# Mutational analysis of a minibinder against an EF-hand domain pair

The target was a eukaryotic EF-hand domain pair.

Target sequence: MKVTSALLNSLHLNKVYYLLTGRDLQMIRELFECLDIRQKRRIDDAQFMAFMKHSSDLNTKQIYSVFDMFDISNNGFLELDEFYLLICMLIAIKDKQEKEFLFRHSRTCFELLDEDGGETISRHEFMRFGFIFNFSKSTIKKIFNEYDISGDHELDYEEFKIFCLAAVDKEREKRGE

Starting binder sequence: MESYREEAEEYVKKFLKRQGSDGDEELERILERFAEFLSKVGINEDDAEEELEFIYDIYIITQ

Predicted structure:
């Protein structure tokens, strides 16, 4: 996924926390308020679609998949906290700080995918991260094969963390980094 | 600071006139706040217009 918004491309994560802080956090709040025209403290799928079409090269199906992922409450809306997390992820990706972000925030990312609170995520749920973090399907398949893990296995938090970092390393190897 | 706000107000009035939406006070206020924000960040005029068009489009879709 490629970030195409001039506003998002002008923002950079704090190098200690790998989050937007201070003035930059306030800027994201103001952006959210502009999208939230009806002042309901939430944005719907139509508003999100417009934002992601402006801000990324994702197609419609991919954008709905991201919306469903970040709709933690499963209520058809994104709230500020969910939007803020997404923005931080987009910035981490455009600045090539995926490994640092995932290392710092792996628990938060795990909880994002663990919608039912079962403390495990399926291979399918892990593959949904591939749209955001630029993990190719082939890279994910290689990692599962290298660890000799069946497609039915669900990842606990420690396995999720290892697999995320391995995916970033594998993608960097493909680019000769 | 007053200069950024005054410039944003002038720009947004011209922008809305080009779009045929002058007279919508709520839309004008939203765009003025966002234009001032973009100016403070230091985004150039061409990129700022693209960001304003994006907010305008969301407003129209949401109506």

All structures and outcomes were computed rather than measured, with each effect inferred from a comparison of predicted interfaces.

## E50Q

E50Q, in helix 3 of the binder, left predicted binding unchanged. Glutamate only grazed the target's H54, and glutamine did the same. Removing the negative charge at this peripheral position appeared to matter little, and the starting design remained the parent.

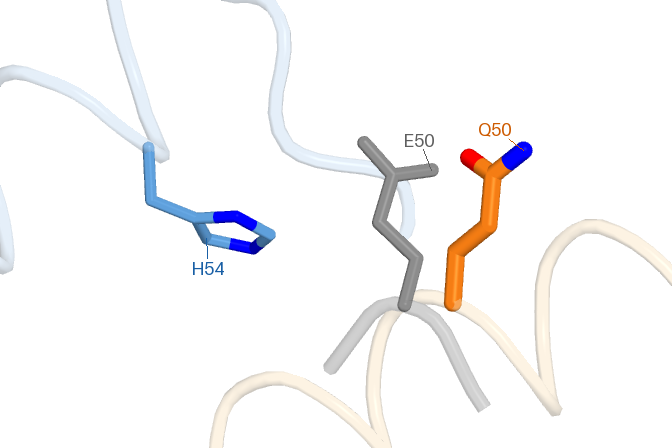
E50Q is shown beside the target's H54, with the old side chain in gray, the new one in orange and target residues in blue. The close-ups each come from a single predicted structure, whose polar contacts are dashed; the description keeps to bonds found in a majority of the models.

## E26F

The helix 2 mutation E26F ranked level with the parent and was not kept. The glutamate had made no consistent contact with the target. The variant could not be placed reliably, so there was no evidence that the aromatic ring found a surface to cover.

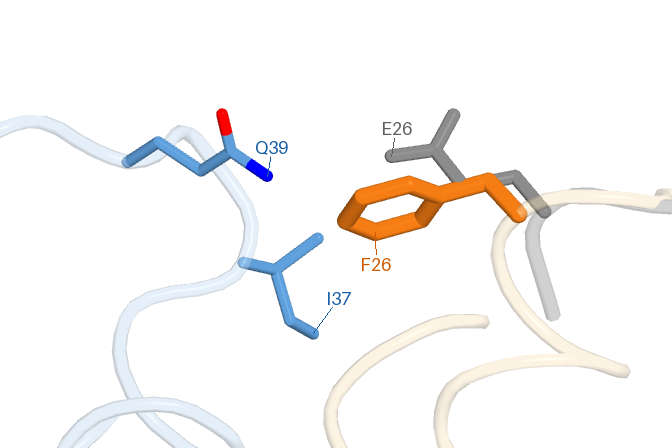
E26F is overlaid on the parent's pose near the target's I37 and Q39.

## D47M/Q63R

D47M/Q63R underperformed in silico and was discarded. The binder's D47, in helix 3, had rested against the target's A6, whereas its C-terminal Q63 had no stable partner. Together the mutations made the binder more positive, but the variant's pose was uncertain and the loss could not be assigned to either.

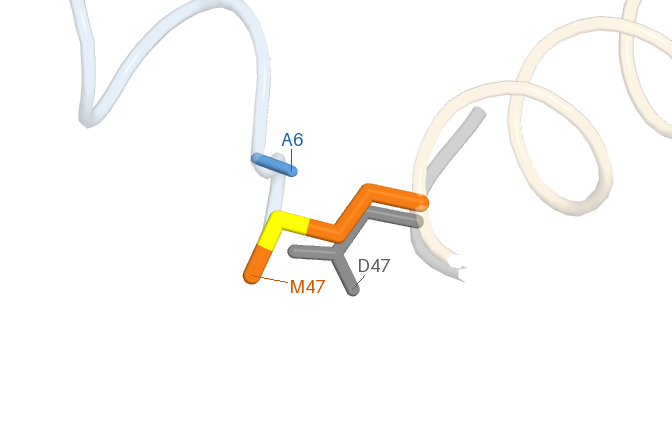
D47M is shown with the target's A6.

## E51D/Y59W

Predicted binding was reduced by E51D/Y59W, both in helix 3. In the parent, E51 hydrogen-bonded to the target's S5 and H54 and to the backbone of A6 and L7, while Y59 lay against the target's I37. A shorter aspartate might not reach those partners, and tryptophan might fit poorly, but no dependable pose was available to test either idea. The pair was dropped.

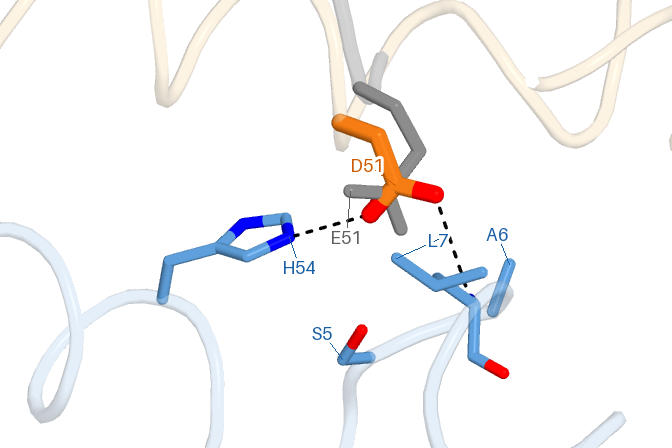
E51D is shown with the target's S5, A6, L7 and H54.

## F34I

F34I, in helix 2, neither outperformed nor underperformed the parent. The phenylalanine had occupied a hydrophobic patch formed by the target's L7, L31 and C34. Isoleucine preserved the nonpolar character, but its placement was unresolved, leaving only weak evidence that the ring was dispensable. F34 was retained.

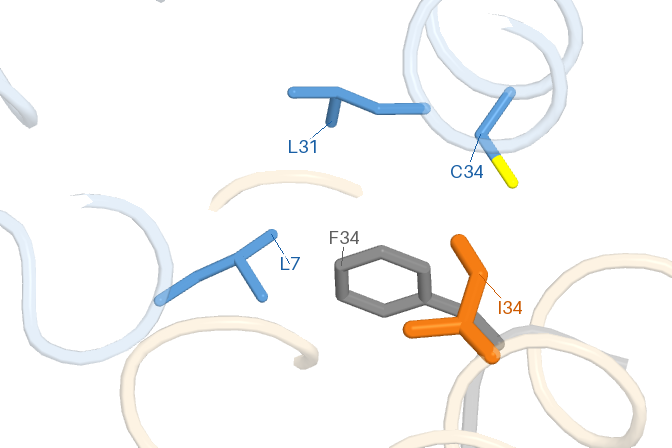
F34I is superimposed on the parent's pose beside the target's L7, L31 and C34.

## E51F

With E51F in helix 3, predicted binding was essentially unchanged. Phenylalanine gave up the glutamate's hydrogen bonds and leaned on the target's L7 and H54, and the binder shifted. Its F34 left the target's L7 and L31, its I30 reached the target's I37, and its F37 and K40 engaged the target's E30, the lysine through a salt bridge. One set of interactions had apparently been traded for a comparable one, and E51 stayed.

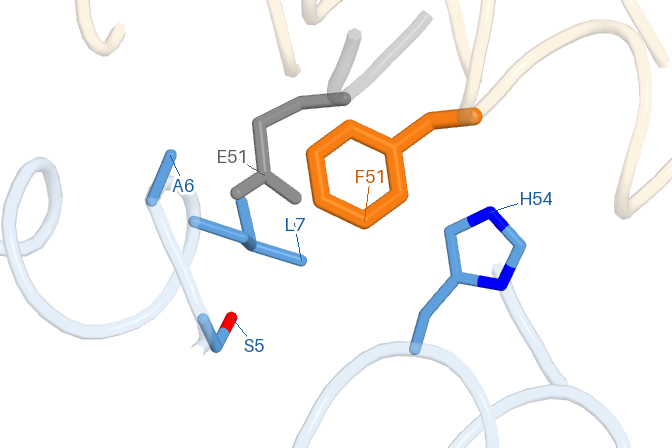
E51F is shown among the target's S5, A6, L7 and H54.

## E50M

E50M also ranked alongside the parent and was set aside. Like glutamate and glutamine before it, methionine merely brushed the target's H54 from helix 3. A flexible hydrophobic side chain apparently found little to bury there.

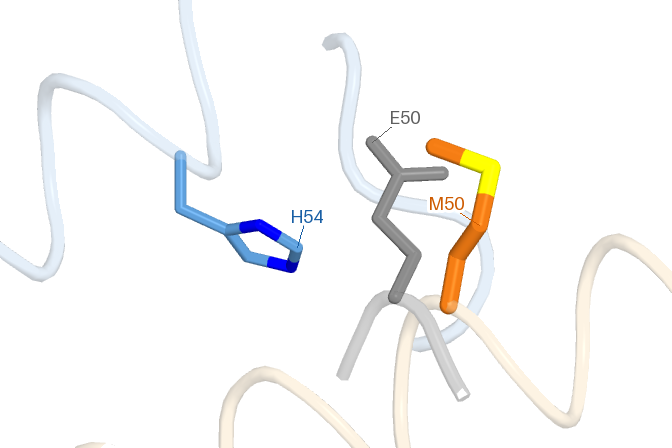
E50M is shown next to the target's H54.

## F37V/I61V

F37V/I61V outperformed the starting design in silico and became the parent. In helix 2, the binder's F37 had contacted the target's L7 and M27, whereas the smaller valine contacted M27 and E30. Position 61, in helix 3, had no persistent contact before or after. The binder's loop residue I43 also reached the target's A6, while its I58 lost the target's L35. Removing the ring may have let the helices settle differently, although neither mutation was tested alone.

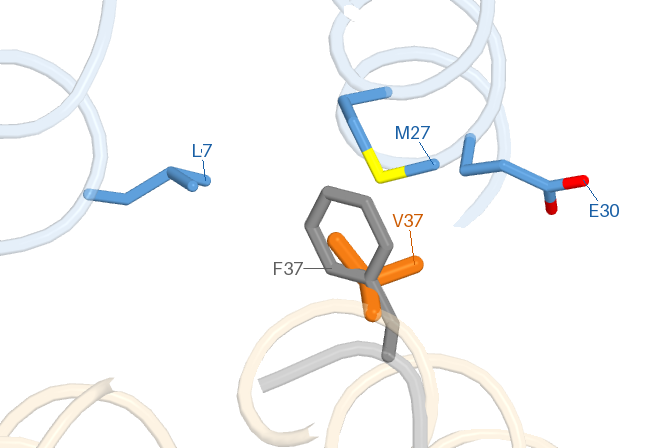
F37V is shown with the target's L7, M27 and E30.

## R33K/E50P

Predicted binding was improved again by R33K/E50P, and both mutations were carried forward. The binder's R33, in helix 2, had formed salt bridges with the target's E30 and E33. Lysine kept the bridge to E33 and lay against E30 and C34, a role suited to its charged tip and aliphatic stem. The proline in helix 3 still only skimmed the target's H54. Elsewhere, the binder's I43 gained the target's L7, and its D47 left the target's A6. The contribution of each mutation remained unresolved.

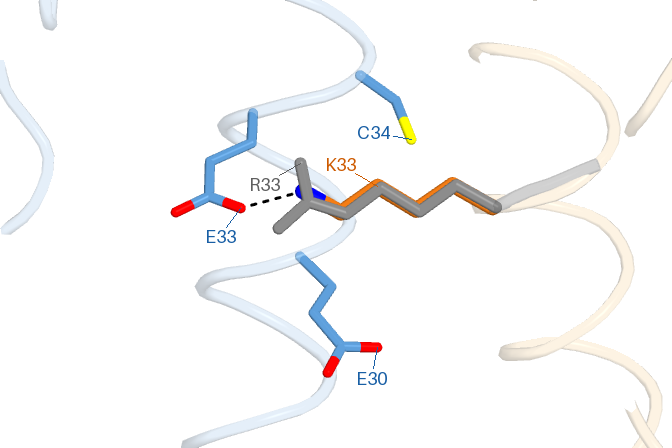
R33K is shown with the target's E30, E33 and C34.

## E26P/I55P

E26P/I55P ranked far worse than the parent and was rejected. Both of the original side chains had been marginal to the interface, with E26 in helix 2 near the target's I37, and I55 in helix 3 near its C34 and L35. No reliable pose emerged for the variant. Proline lacks the amide hydrogen needed for helical hydrogen bonding, so one or both mutations may have distorted the binding helices, even though proline had been accommodated at position 50.

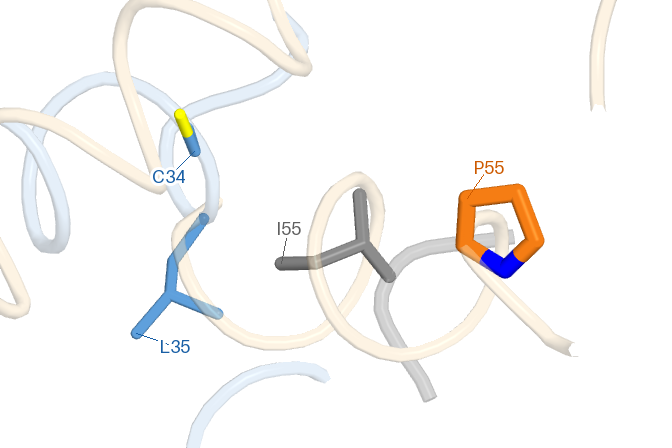
I55P is laid over the parent's pose near the target's C34 and L35.

## I55L

I55L made no appreciable difference to predicted binding. Leucine turned a glancing approach from helix 3 into real packing against the target's C34, and the binder's V41 picked up the target's S10. These additions did not lift the ranking, and the isoleucine was kept.

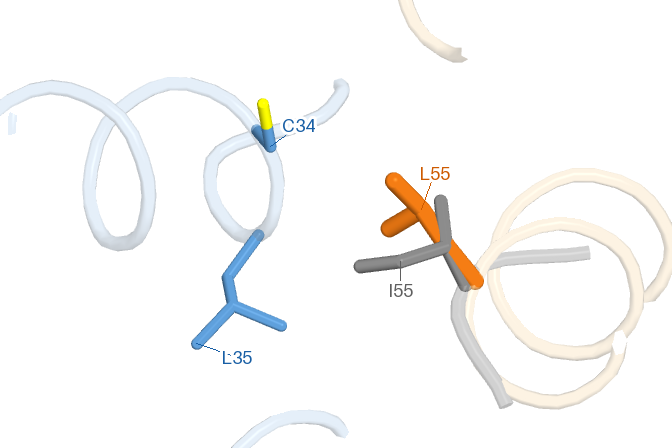
I55L is shown beside the target's C34 and L35.

## V41I/I58W

V41I/I58W performed on a par with the parent in silico and was not adopted. At position 41 in helix 2, isoleucine kept the target's M27 but exchanged L7 for L11. In helix 3, tryptophan retained the contacts of I58 with the target's I37 and A50, added L35 and Q47, and hydrogen-bonded to the L35 backbone.

Neighbouring contacts also changed. The binder's I30 gained the target's I37, its K40 formed a backbone hydrogen bond with R23, its I43 moved from A6 to S10, and its T62 stopped packing against R38. The site could therefore house a large ring, but the broader contact brought no net advantage in this pairing.

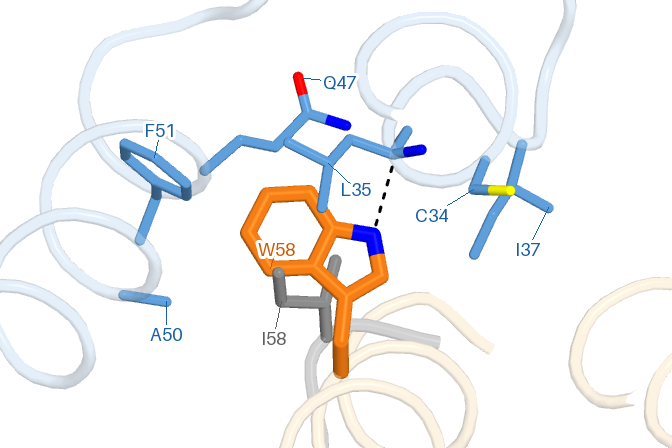
I58W is shown with the target's C34, L35, I37, Q47, A50 and F51.

## Y59T

Y59T, in helix 3, ranked worse and was discarded. Tyrosine had covered the target's I37, which the short threonine scarcely reached. The binder also lost contacts from I30 to the target's C34 and from I58 to A50, along with the hydrogen bond from E51 to the L7 backbone. Gains by the binder's I43 at S10 and F54 at A50 did not compensate. The ring probably helped to seat the helix against this target loop.

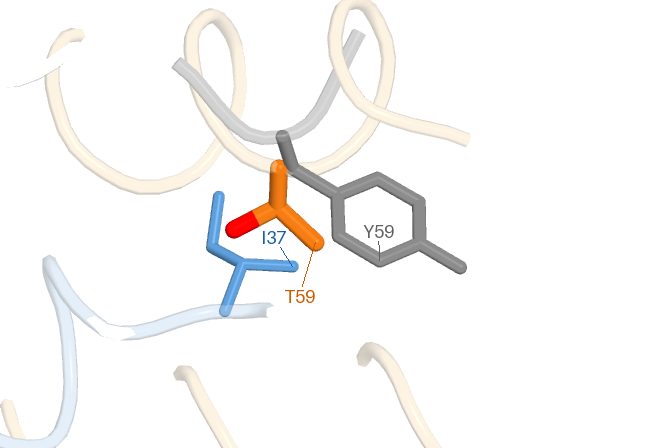
Y59T is shown beside the target's I37.

## I58V

The single mutation I58V improved predicted binding and gave the next parent. Isoleucine had contacted the target's I37 and A50 from helix 3, whereas valine contacted L35, I37 and Q47. The binder's F54 gained the target's L31, its T62 hydrogen-bonded to Q47, and its K40 made a backbone hydrogen bond with R23, although its K33 no longer lay against E30. Since tryptophan had also fitted at position 58, the benefit probably came from better seating of the neighbouring residues rather than from a strict limit on size.

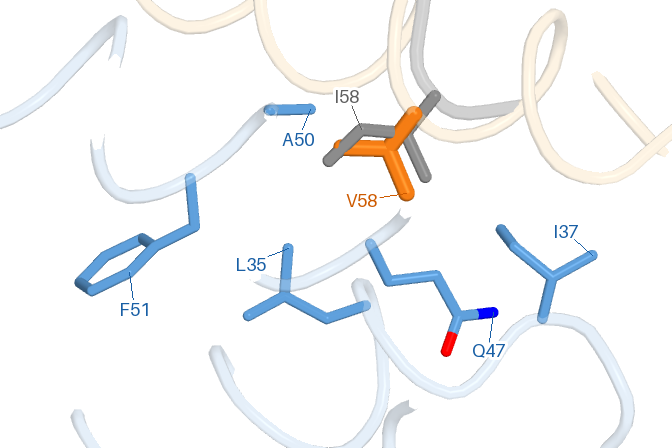
I58V is shown with the target's L35, I37, Q47, A50 and F51.

## P50F/Y59F

P50F/Y59F, both in helix 3, underperformed the parent in silico and was dropped. F50 packed against the target's H54, which proline had only grazed, and F59 preserved the contact with the target's I37. The binder's D47 regained the target's A6, but its K40 lost M27 and its I43 lost L7. The new aromatic contact may thus have come at the expense of packing elsewhere, though this variant could not separate the two mutations.

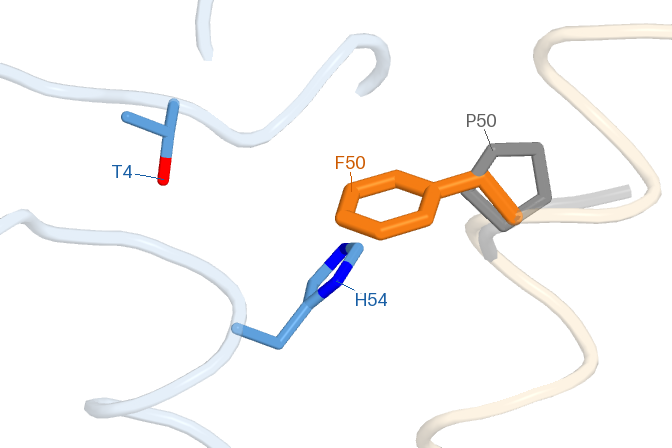
P50F is shown with the target's T4 and H54.

## F54M

F54M ranked better and was carried forward. From helix 3, phenylalanine had contacted the target's L31, L35, A50, F51 and H54, of which methionine kept L35, F51 and H54. The binder's D57 now hydrogen-bonded to the target's H54, while its E51 lost that histidine and its packing against A6. Farther along the helix, V58 reached the target's A50 and V61 reached A46. A flexible, unbranched side chain plausibly filled the hydrophobic site while letting the rest of the helix lie closer.

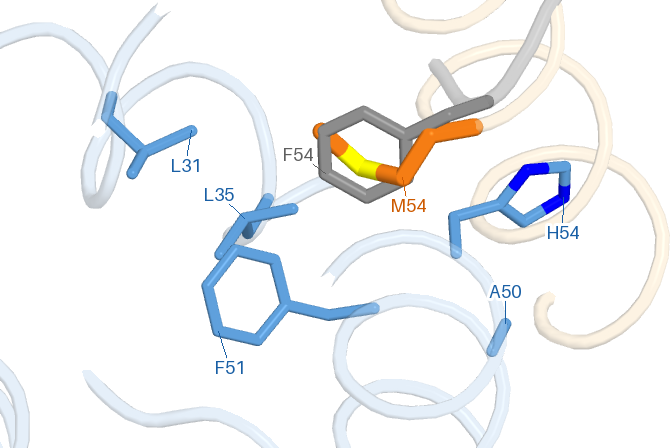
F54M is shown among the target's L31, L35, A50, F51 and H54.

## V61I/T62I

Predicted binding was reduced by V61I/T62I, at the end of helix 3, and the parent was retained. Valine had rested on the target's A46, whereas isoleucine only skirted A46 and A50. The binder's I62 still contacted the target's I37, R38 and Q47, but lacked the threonine's hydrogen bond to Q47 and its backbone hydrogen bond with R38. The salt bridge from the binder's K40 to the target's E30 and the contact of V58 with A50 also disappeared. Lost polar anchoring and added bulk were both plausible causes.

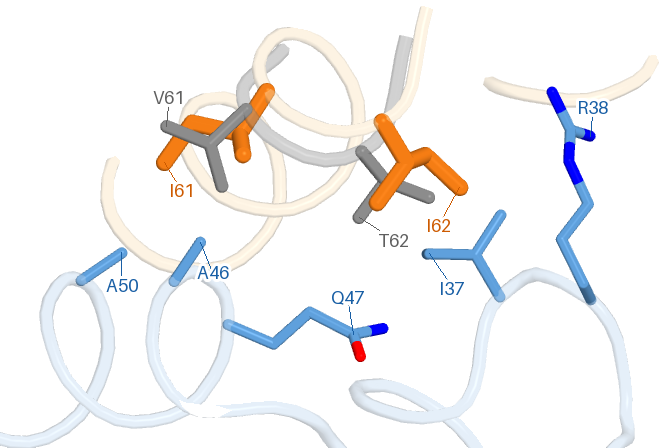
V61I and T62I are shown with the target's I37, R38, A46, Q47 and A50.

## I43V

I43V, in the loop between helices 2 and 3, left the ranking about where it was. Valine kept the target's A6 but no longer reached L7, while the binder's V41 gained the target's S10 and L11. These changes may have offset each other, and the mutation was not kept.

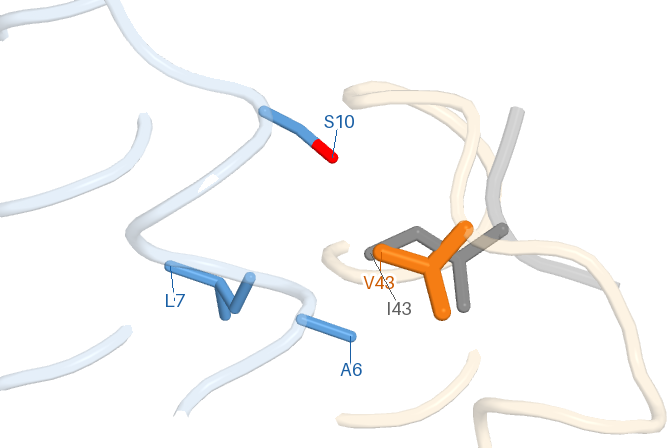
I43V is shown with the target's A6, L7 and S10.

## Y59F

On its own, Y59F left predicted binding unchanged and was not adopted. Phenylalanine covered the target's I37 from helix 3 as tyrosine had, suggesting that the ring mattered more than the hydroxyl. It also made P50F the likelier cause of the loss with P50F/Y59F, although the parent had since acquired F54M.

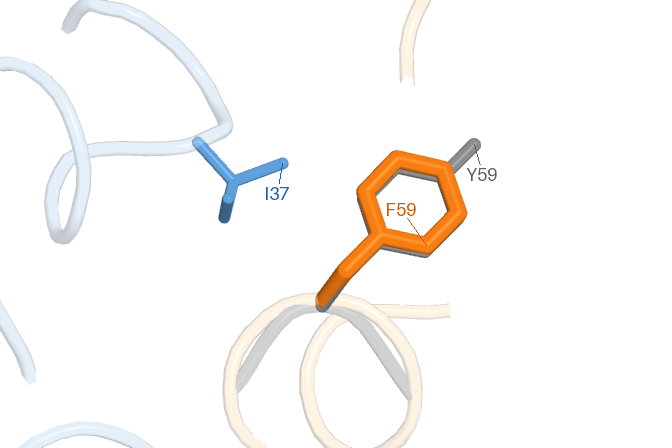
Y59F is shown next to the target's I37.

## The final design

The best design combined R33K/F37V/E50P/F54M/I58V/I61V. It ranked far better than the starting design, and its interface was predicted with confidence.

Final binder sequence: MESYREEAEEYVKKFLKRQGSDGDEELERILEKFAEVLSKVGINEDDAEPELEMIYDVYIVTQ

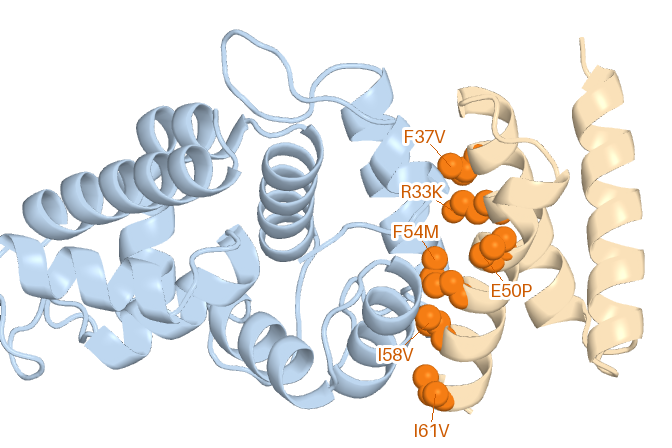
The final complex is shown with the target in pale blue, the binder in pale orange and the side chains that differ from the start as orange spheres.

## What the target wants from a binder

The predictions favored a largely hydrophobic face on helices 2 and 3, bordered by polar contacts. The binder's F34, L38, V41 and I43 converged on the target's L7, with F34 also covering L31 and C34, and V41 covering M27. On helix 3, the clearest gains came from flexible methionine at position 54, against the target's L35, F51 and H54, and compact valine at 58, against L35, I37, Q47 and A50. Valines at 37 and 61 were favored as a pair. Position 59 was best served by a ring, either tyrosine or phenylalanine, over the target's I37.

At the margins, the favored design placed the binder's K33 and K40 opposite the target's acidic E33 and E30, respectively. Hydrogen bonds ran from the binder's D57 to the target's H54, from T62 to R38 and Q47, and from E51 to S5 and the backbone of A6 and L7, although E51 had proved replaceable by phenylalanine in a shifted pose.

The predictions disfavored a short polar residue at 59, prolines at 26 and 55 together, isoleucines at 61 and 62 together, and probably phenylalanine at 50. D47M/Q63R and E51D/Y59W were also disfavored, for unresolved reasons. Overall, this target was predicted to reward side chains that let the whole helical face settle against it more than those that simply added bulk.